# A minibinder for a bacterial SCP-2 protein, one replacement at a time

Our target is an SCP-2 sterol transfer family protein from bacteria.

Here is its sequence, which may be a single domain: MTELFSPEWMQAYAQQWNTEPELTEALGKIHFSSVIGYGFEDESEPRGVISIVNGQVTYAGTYNSQKLNWDLRADSHHWQQWLTNGLNMMGVSMAYMTRKLQFRVGDYLAMIKDPRMAGPFIKSFTVMSRV

And here is the 89-residue minibinder we start from: NKLLRGVLEWVEAYRRFLAAGPDLSEAEMILRNAQDMLSGLEEAYAAVKRGEAEPEVVELDTDDAYREMKRELEELVAEYEEGVRRRRQ

Co-folded model of the target and the binder:
Amino acid sequence: MTELFSPEWMQAYAQQWNTEPELTEALGKIHFSSVIGYGFEDESEPRGVISIVNGQVTYAGTYNSQKLNWDLRADSHHWQQWLTNGLNMMGVSMAYMTRKLQFRVGDYLAMIKDPRMAGPFIKSFTVMSRV
Amino acid sequence: NKLLRGVLEWVEAYRRFLAAGPDLSEAEMILRNAQDMLSGLEEAYAAVKRGEAEPEVVELDTDDAYREMKRELEELVAEYEEGVRRRRQ
């Protein structure tokens, strides 16, 4: 069993991401490039990072002082609940509104209102549950 | 009612995007997302009513807030269904 956000987990996540057309093709169409950190609410730094270039993950691993465009945090039991039970767009919205999912970096509200970004964002949570 | 405001703002943004002329693949993706959001709302409400899940926000504990969110999402789905249909012709 791979520990959540470990380097091995992040590598597996990147493989799942890069085989999902609703991520790679959709984000490639808008030339989306970004650095996303993932971690826990009680820690100063994220645990894992992916770097995305034109919709594809090109780096996946430990946080190493990268400049982040997104930094997503939640308690470990919320992450486990979402990855076990799934998390759709309404679920992500409720998690954000109740502060169970926190964006230390990145503007969730602006992103969710942009249809070209919101769809792939939600799909990325589905892909996380495949790991 | 924070969840209701969020849903209304989301719906309005997506209506504006439909008017801006998305292509077929964009319209199809958004239709699926709107359908998923509607299904997710219905599922969350049902779970709250069965006592199987805590409400994520206070708004799902009232039938009025649920009905308003559901109505808005149903209208958005219908608008995108028509938008997809027109683009396929």

However plausible they look, all the structures and binding effects that follow are computed, not measured.

## Helix 2 against the target's Met90 and Pro115

We begin with G40I. The binder's Gly40 sits in helix 2, just grazing the target's Asn88 and Met90. Set against the parent sequence, meaning our best design so far, this variant is predicted to bind far worse. The complex cannot be modelled with confidence, so we have no new contacts to inspect. Perhaps the helix passes too close to the target to admit a branched side chain. We keep glycine.

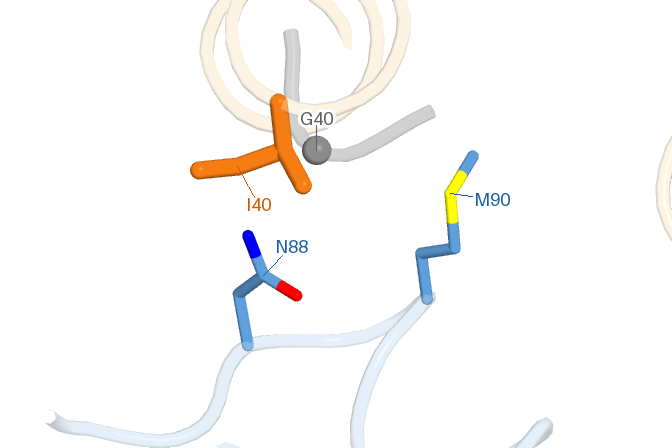
Here is G40I beside Asn88 and Met90, with the old side chain in gray, the new one in orange and the target's residues in blue. Throughout, dashed lines are the polar contacts of just the one model drawn; a bond that most other predictions lack is treated as absent in the text.

Next door, Leu41 rests against the target's Met90, and we try L41D. Here's what that does to the binder: it lowers predicted affinity. Aspartate hardly reaches Met90, while the binder's Ile30 loses the target's Pro115 and its Glu56 loses a salt bridge to Lys100. A short, charged group is probably a poor partner for a greasy methionine, so leucine stays.

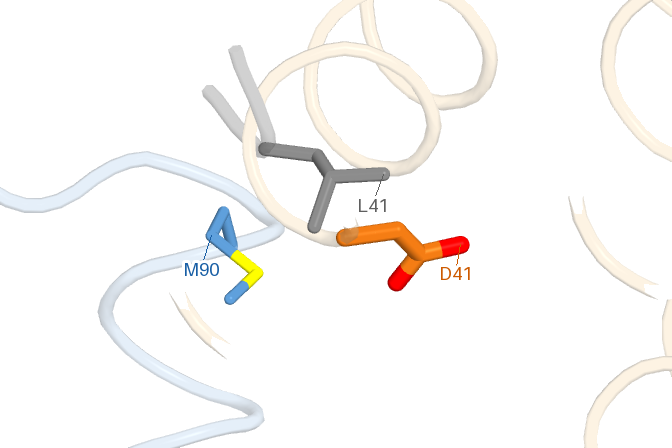
L41D is shown with the target's Met90.

Earlier in the same helix, Ile30 lies against the target's Pro115, and the replacement is I30Y. Predicted binding surpasses that of the parent sequence. Tyrosine touches both Pro115 and Arg116. Elsewhere, the binder's Asp36 gains contact with Asn88 and a hydrogen bond to the Met89 backbone, its Leu3 shifts from Met94 to Met97, and its Tyr14 lets go of Ile112 and Lys113. The wider reach may help, but so may simply removing isoleucine, whose branch at the beta carbon is awkward in a helix. We carry I30Y forward.

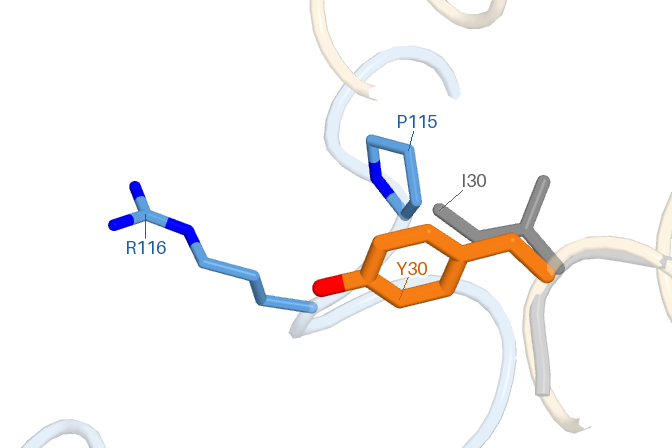
I30Y is shown with the target's Pro115 and Arg116.

Back at Leu41, with its contact to the target's Met90, we try L41Y. The thing to note is that it greatly weakens predicted affinity. Tyrosine still meets Met90; the binder's Asp36 loses its hydrogen bond to Met89, and its Met29 picks up Gly119. Those small shifts hardly explain so large a drop. Taken with aspartate, the result suggests a site suited to a medium-sized, nonpolar side chain.

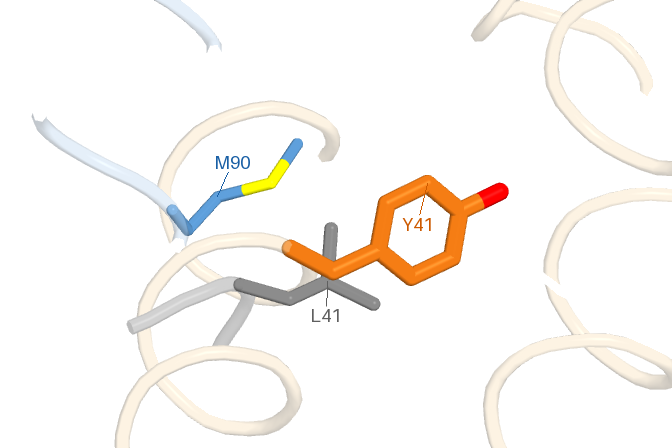
Here we see L41Y next to the target's Met90.

One turn away is M37R, replacing a methionine that nestles against the target's Met89 and Met90. The computed outcome is a less stable complex. Arginine keeps both contacts and adds a hydrogen bond to the target's Ser93, while the binder's Leu3 and Leu60 reach Met90 and Met94, respectively. Why would that fall short? Plausibly, taking a charge out of water and placing it among methionines costs more than the new contacts repay. Met37 stays.

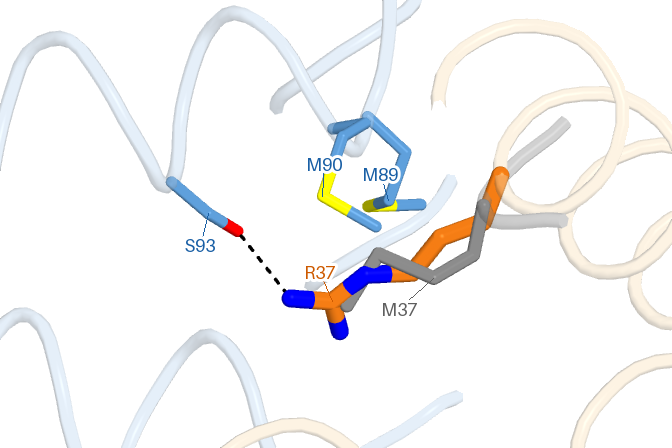
M37R appears with the target's Met89, Met90 and Ser93.

## A binder loop and the target's Met94

Now consider D61I. Asp61 lies in a binder loop and has no lasting contact with the target. When this design is compared with the parent sequence, its predicted binding is judged far better. Isoleucine settles against the target's Met94. In the binder's helix 1, Lys2 now touches Met97 and hydrogen-bonds to its backbone, and Leu3 moves from Met97 to Met90. The likely benefit is a nonpolar group covering the methionine surface, where aspartate had little to offer. D61I joins I30Y in the parent sequence.

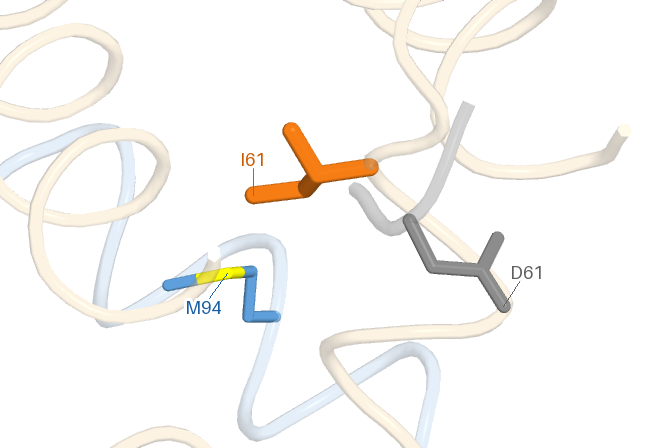
D61I is shown by the target's Met94, with the old binder superimposed on the new pose.

## Helices 1 and 2, from the target's Asn88 to Pro115

In helix 1, Tyr14 leans on the target's Pro115. What does Y14I do to this binder? It lowers the expected affinity. Isoleucine still touches Pro115, but over in helix 2, Glu26 loses contact with the target's Lys29, and Met29 with its Pro120. A flat aromatic ring often suits proline, and here it may also help seat the neighbouring helix. We keep tyrosine.

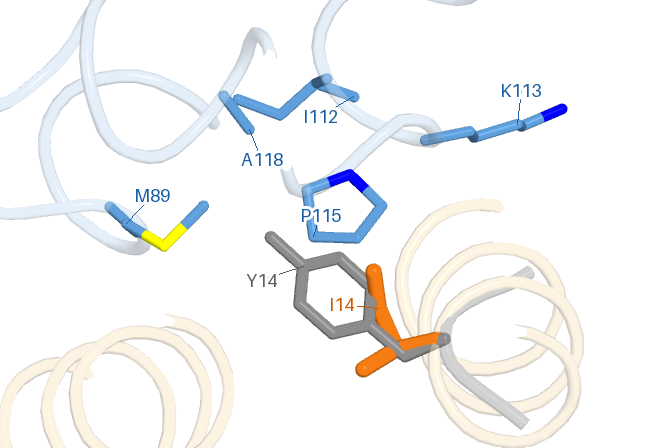
Y14I appears among the target's Met89, Ile112, Lys113, Pro115 and Ala118.

With G40P we return to the helix 2 glycine that brushes the target's Asn88 and Met90. Modelled binding trails that of the parent sequence. Proline makes fuller contact with both residues, and the binder's Asp36 gains Met89. However, its Ala44 loses Met94, and its Met29 loses Ala26 and Pro120. Proline tends to distort a helix, and, like isoleucine, it may add bulk where there is little room. Glycine remains.

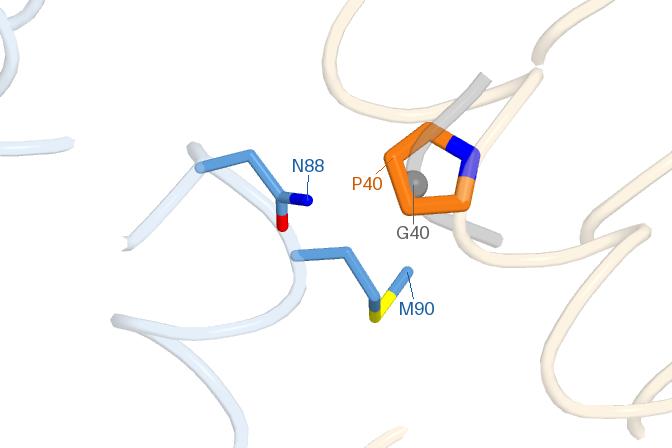
G40P is shown with the target's Asn88 and Met90.

Next is Y14R, again replacing the helix 1 ring that lies on the target's Pro115. Note that this weakens predicted affinity. Arginine touches Lys113 and Pro115 and hydrogen-bonds to the backbones of Ile112 and Lys113. Meanwhile the binder's Trp10, Glu26 and Met29 lose the target's Met89, Lys29 and Ala26, respectively. Neither a branched hydrocarbon nor a flexible hydrogen-bond donor matches tyrosine, which suggests that the ring's shape matters.

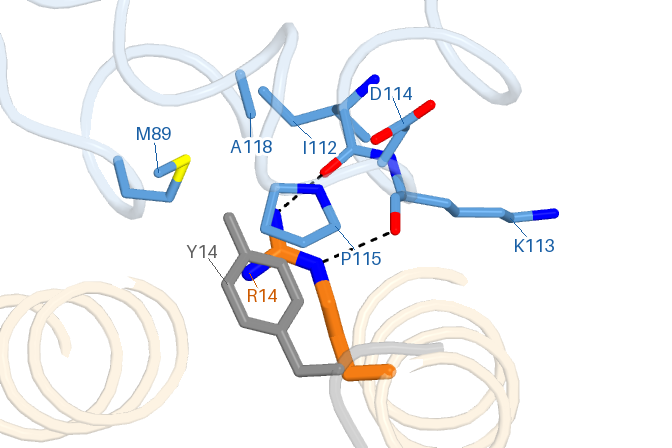
Y14R appears with the target's Met89, Ile112, Lys113, Asp114, Pro115 and Ala118.

A turn earlier in helix 1, Trp10 contacts the target's Met89 and Ile112 and donates a hydrogen bond to the Ile112 backbone. We make W10F, and the predicted outcome is a complex about as stable as before. Phenylalanine keeps only the nonpolar contact with Ile112. The binder's Asn33 gains a hydrogen bond to the Pro115 backbone and its Asp36 gains Met89, while its Met29 loses Ala26 and Pro120 and its Arg32 loses a salt bridge to Glu22. A smaller aromatic seems sufficient, perhaps because these shifts offset one another. Without a gain, we retain Trp10.

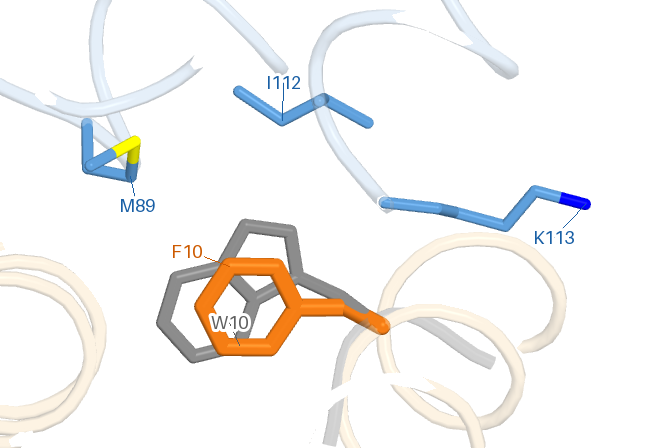
Here we see W10F with the target's Met89, Ile112 and Lys113.

## Around the target's Pro120 and Lys100

The binder's Met29, in helix 2, sits against the target's Ala26 and Pro120, and we try M29W. Weighed against the parent sequence, its computed binding is judged roughly equivalent. Tryptophan keeps both partners and adds the target's Glu22 and Gly119, but the binder's Glu26 loses Lys29 and its Tyr30 loses Arg116. Either the changes cancel, or this position contributes little. We stay with methionine.

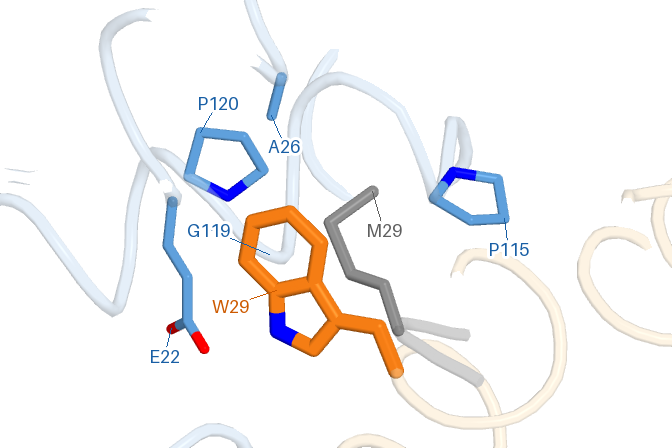
M29W appears among the target's Glu22, Ala26, Pro115, Gly119 and Pro120.

Glu54, in a binder loop, forms a salt bridge with the target's Lys100. Here's what E54D does: it leaves predicted affinity essentially unchanged. Aspartate makes the same bridge, presumably because the loop and the flexible lysine can accommodate a shorter acid. The parent sequence keeps Glu54.

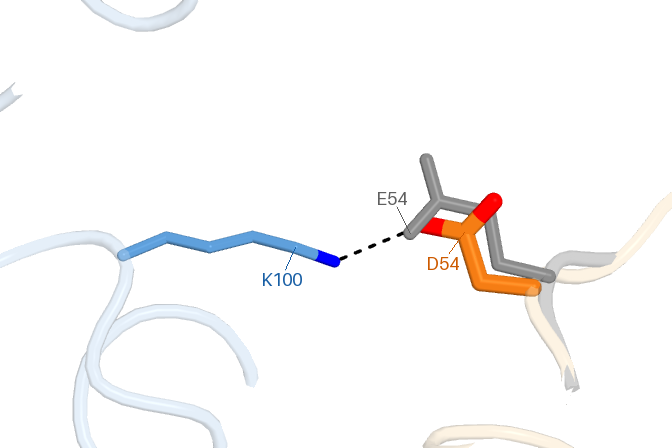
E54D is shown with the target's Lys100.

Now M29D puts an acid in place of the helix 2 methionine that touches the target's Ala26 and Pro120. Predicted binding resembles that of the parent sequence. Aspartate finds no consistent partner, and the binder's Glu26 again loses the target's Lys29. Since neither enlarging this contact nor removing it makes much difference, position 29 probably bears little of the load. The replacement is not carried forward.

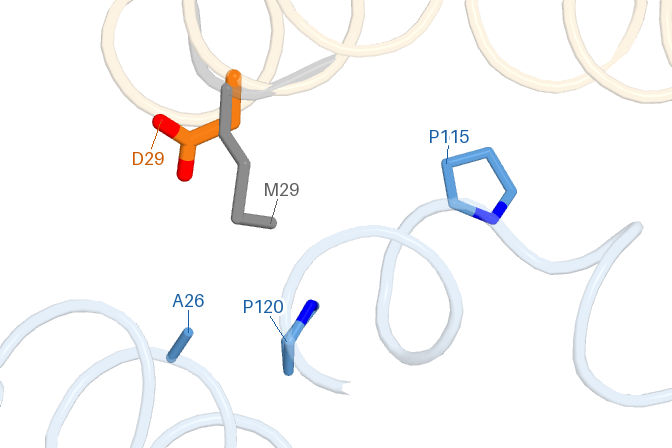
M29D appears with the target's Ala26, Pro115 and Pro120.

## Side chains facing the target's Pro115 and Met94

Tyr30, in helix 2, spans the target's Pro115 and Arg116, and the replacement is Y30A. The point to note is that it improves predicted affinity. Alanine still touches Pro115. The binder's Met29 leaves Ala26 and Pro120 for Arg116, its Tyr14 regains Lys113, and its Ser25 hydrogen-bonds to Lys29, although its Arg32 loses the bridge to Glu22. So the ring appears dispensable. Alanine strongly favors a helix, and its small size may let its neighbours settle onto the target. We carry Ala30 forward with Ile61.

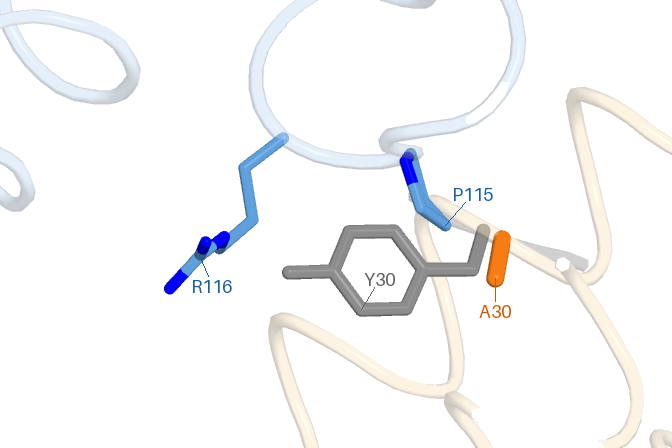
Y30A is shown with the target's Pro115 and Arg116.

In the loop, Ile61 rests on the target's Met94, and I61V shortens it by one carbon. The modelled outcome leaves the stability of the complex about where it was. Valine only skims Met94, which suggests that the earlier gain here owes as much to exchanging a charge for a nonpolar group as to a snug fit. We keep isoleucine.

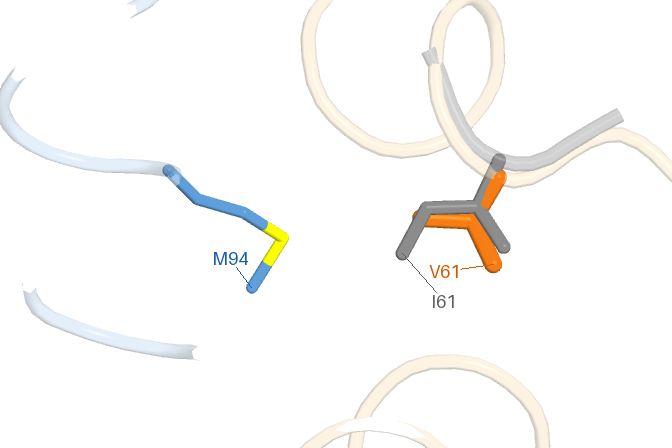
Here we see I61V beside the target's Met94.

With A30V, we add two methyl groups to the helix 2 alanine that touches the target's Pro115. Compared with the parent sequence, this design is predicted to bind worse. Although larger, valine makes only glancing contact with Pro115. The binder's Ser25 and Glu26 lose Lys29, and its Met29 loses Arg116. In exchange, its Glu9 lies against Lys113, its Tyr14 hydrogen-bonds to the Ile112 backbone, and its Arg32 bridges to Glu22. Valine is beta-branched like isoleucine, so a poor fit for that shape in this helix would account for both. Alanine stays.

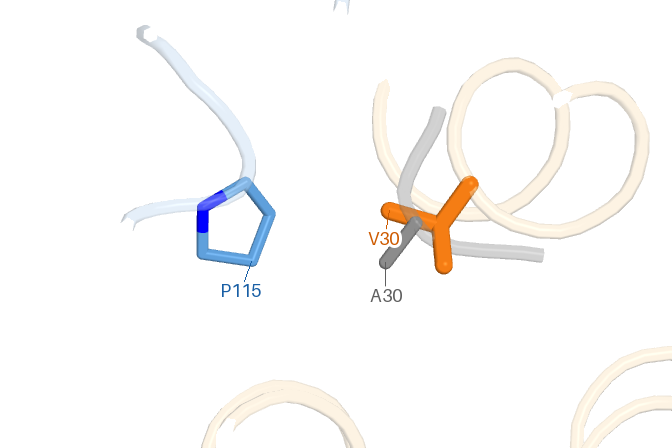
A30V is shown with the target's Pro115.

## The whole interface

Our best design overall differs from the start by I30A/D61I, and it is predicted to bind far better, with a confidently modelled interface.

Here is its sequence: NKLLRGVLEWVEAYRRFLAAGPDLSEAEMALRNAQDMLSGLEEAYAAVKRGEAEPEVVELITDDAYREMKRELEELVAEYEEGVRRRRQ

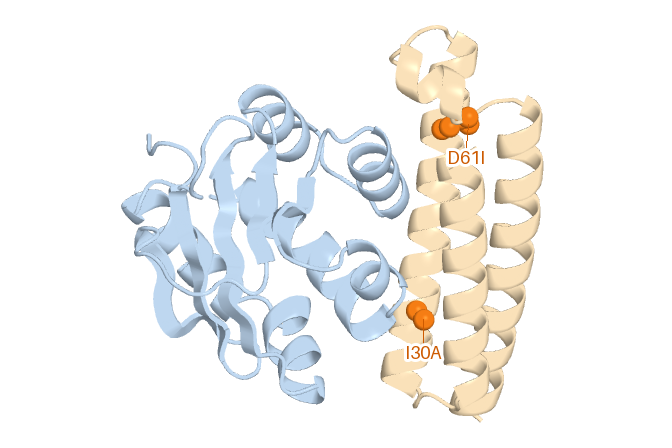
The whole final complex has the target in pale blue, the binder in pale orange and the side chains that differ from the start as orange spheres.

So what does this target want? Over its Met89, Met90 and Met94, the predictions favor nonpolar binder side chains of moderate size: methionine at 37, leucine at 41, and isoleucine or valine at 61, with glycine at 40 apparently leaving room for a close approach. Along the target's stretch from Ile112 to Arg116, they favor tryptophan or phenylalanine at binder position 10, tyrosine at 14 and a small, helix-friendly alanine at 30. Position 29 tolerates very different side chains, at least alongside Tyr30, and either acid at 54 can pair with the target's Lys100.

The predictions argue against arginine at 37, aspartate at 41 or 61, a bulky tyrosine at 41, isoleucine or proline at 40, beta-branching at 30, and giving up the ring at 14. They favor side chains that suit both the helix and the nonpolar surface opposite, even over ones that make extra contacts or hydrogen bonds.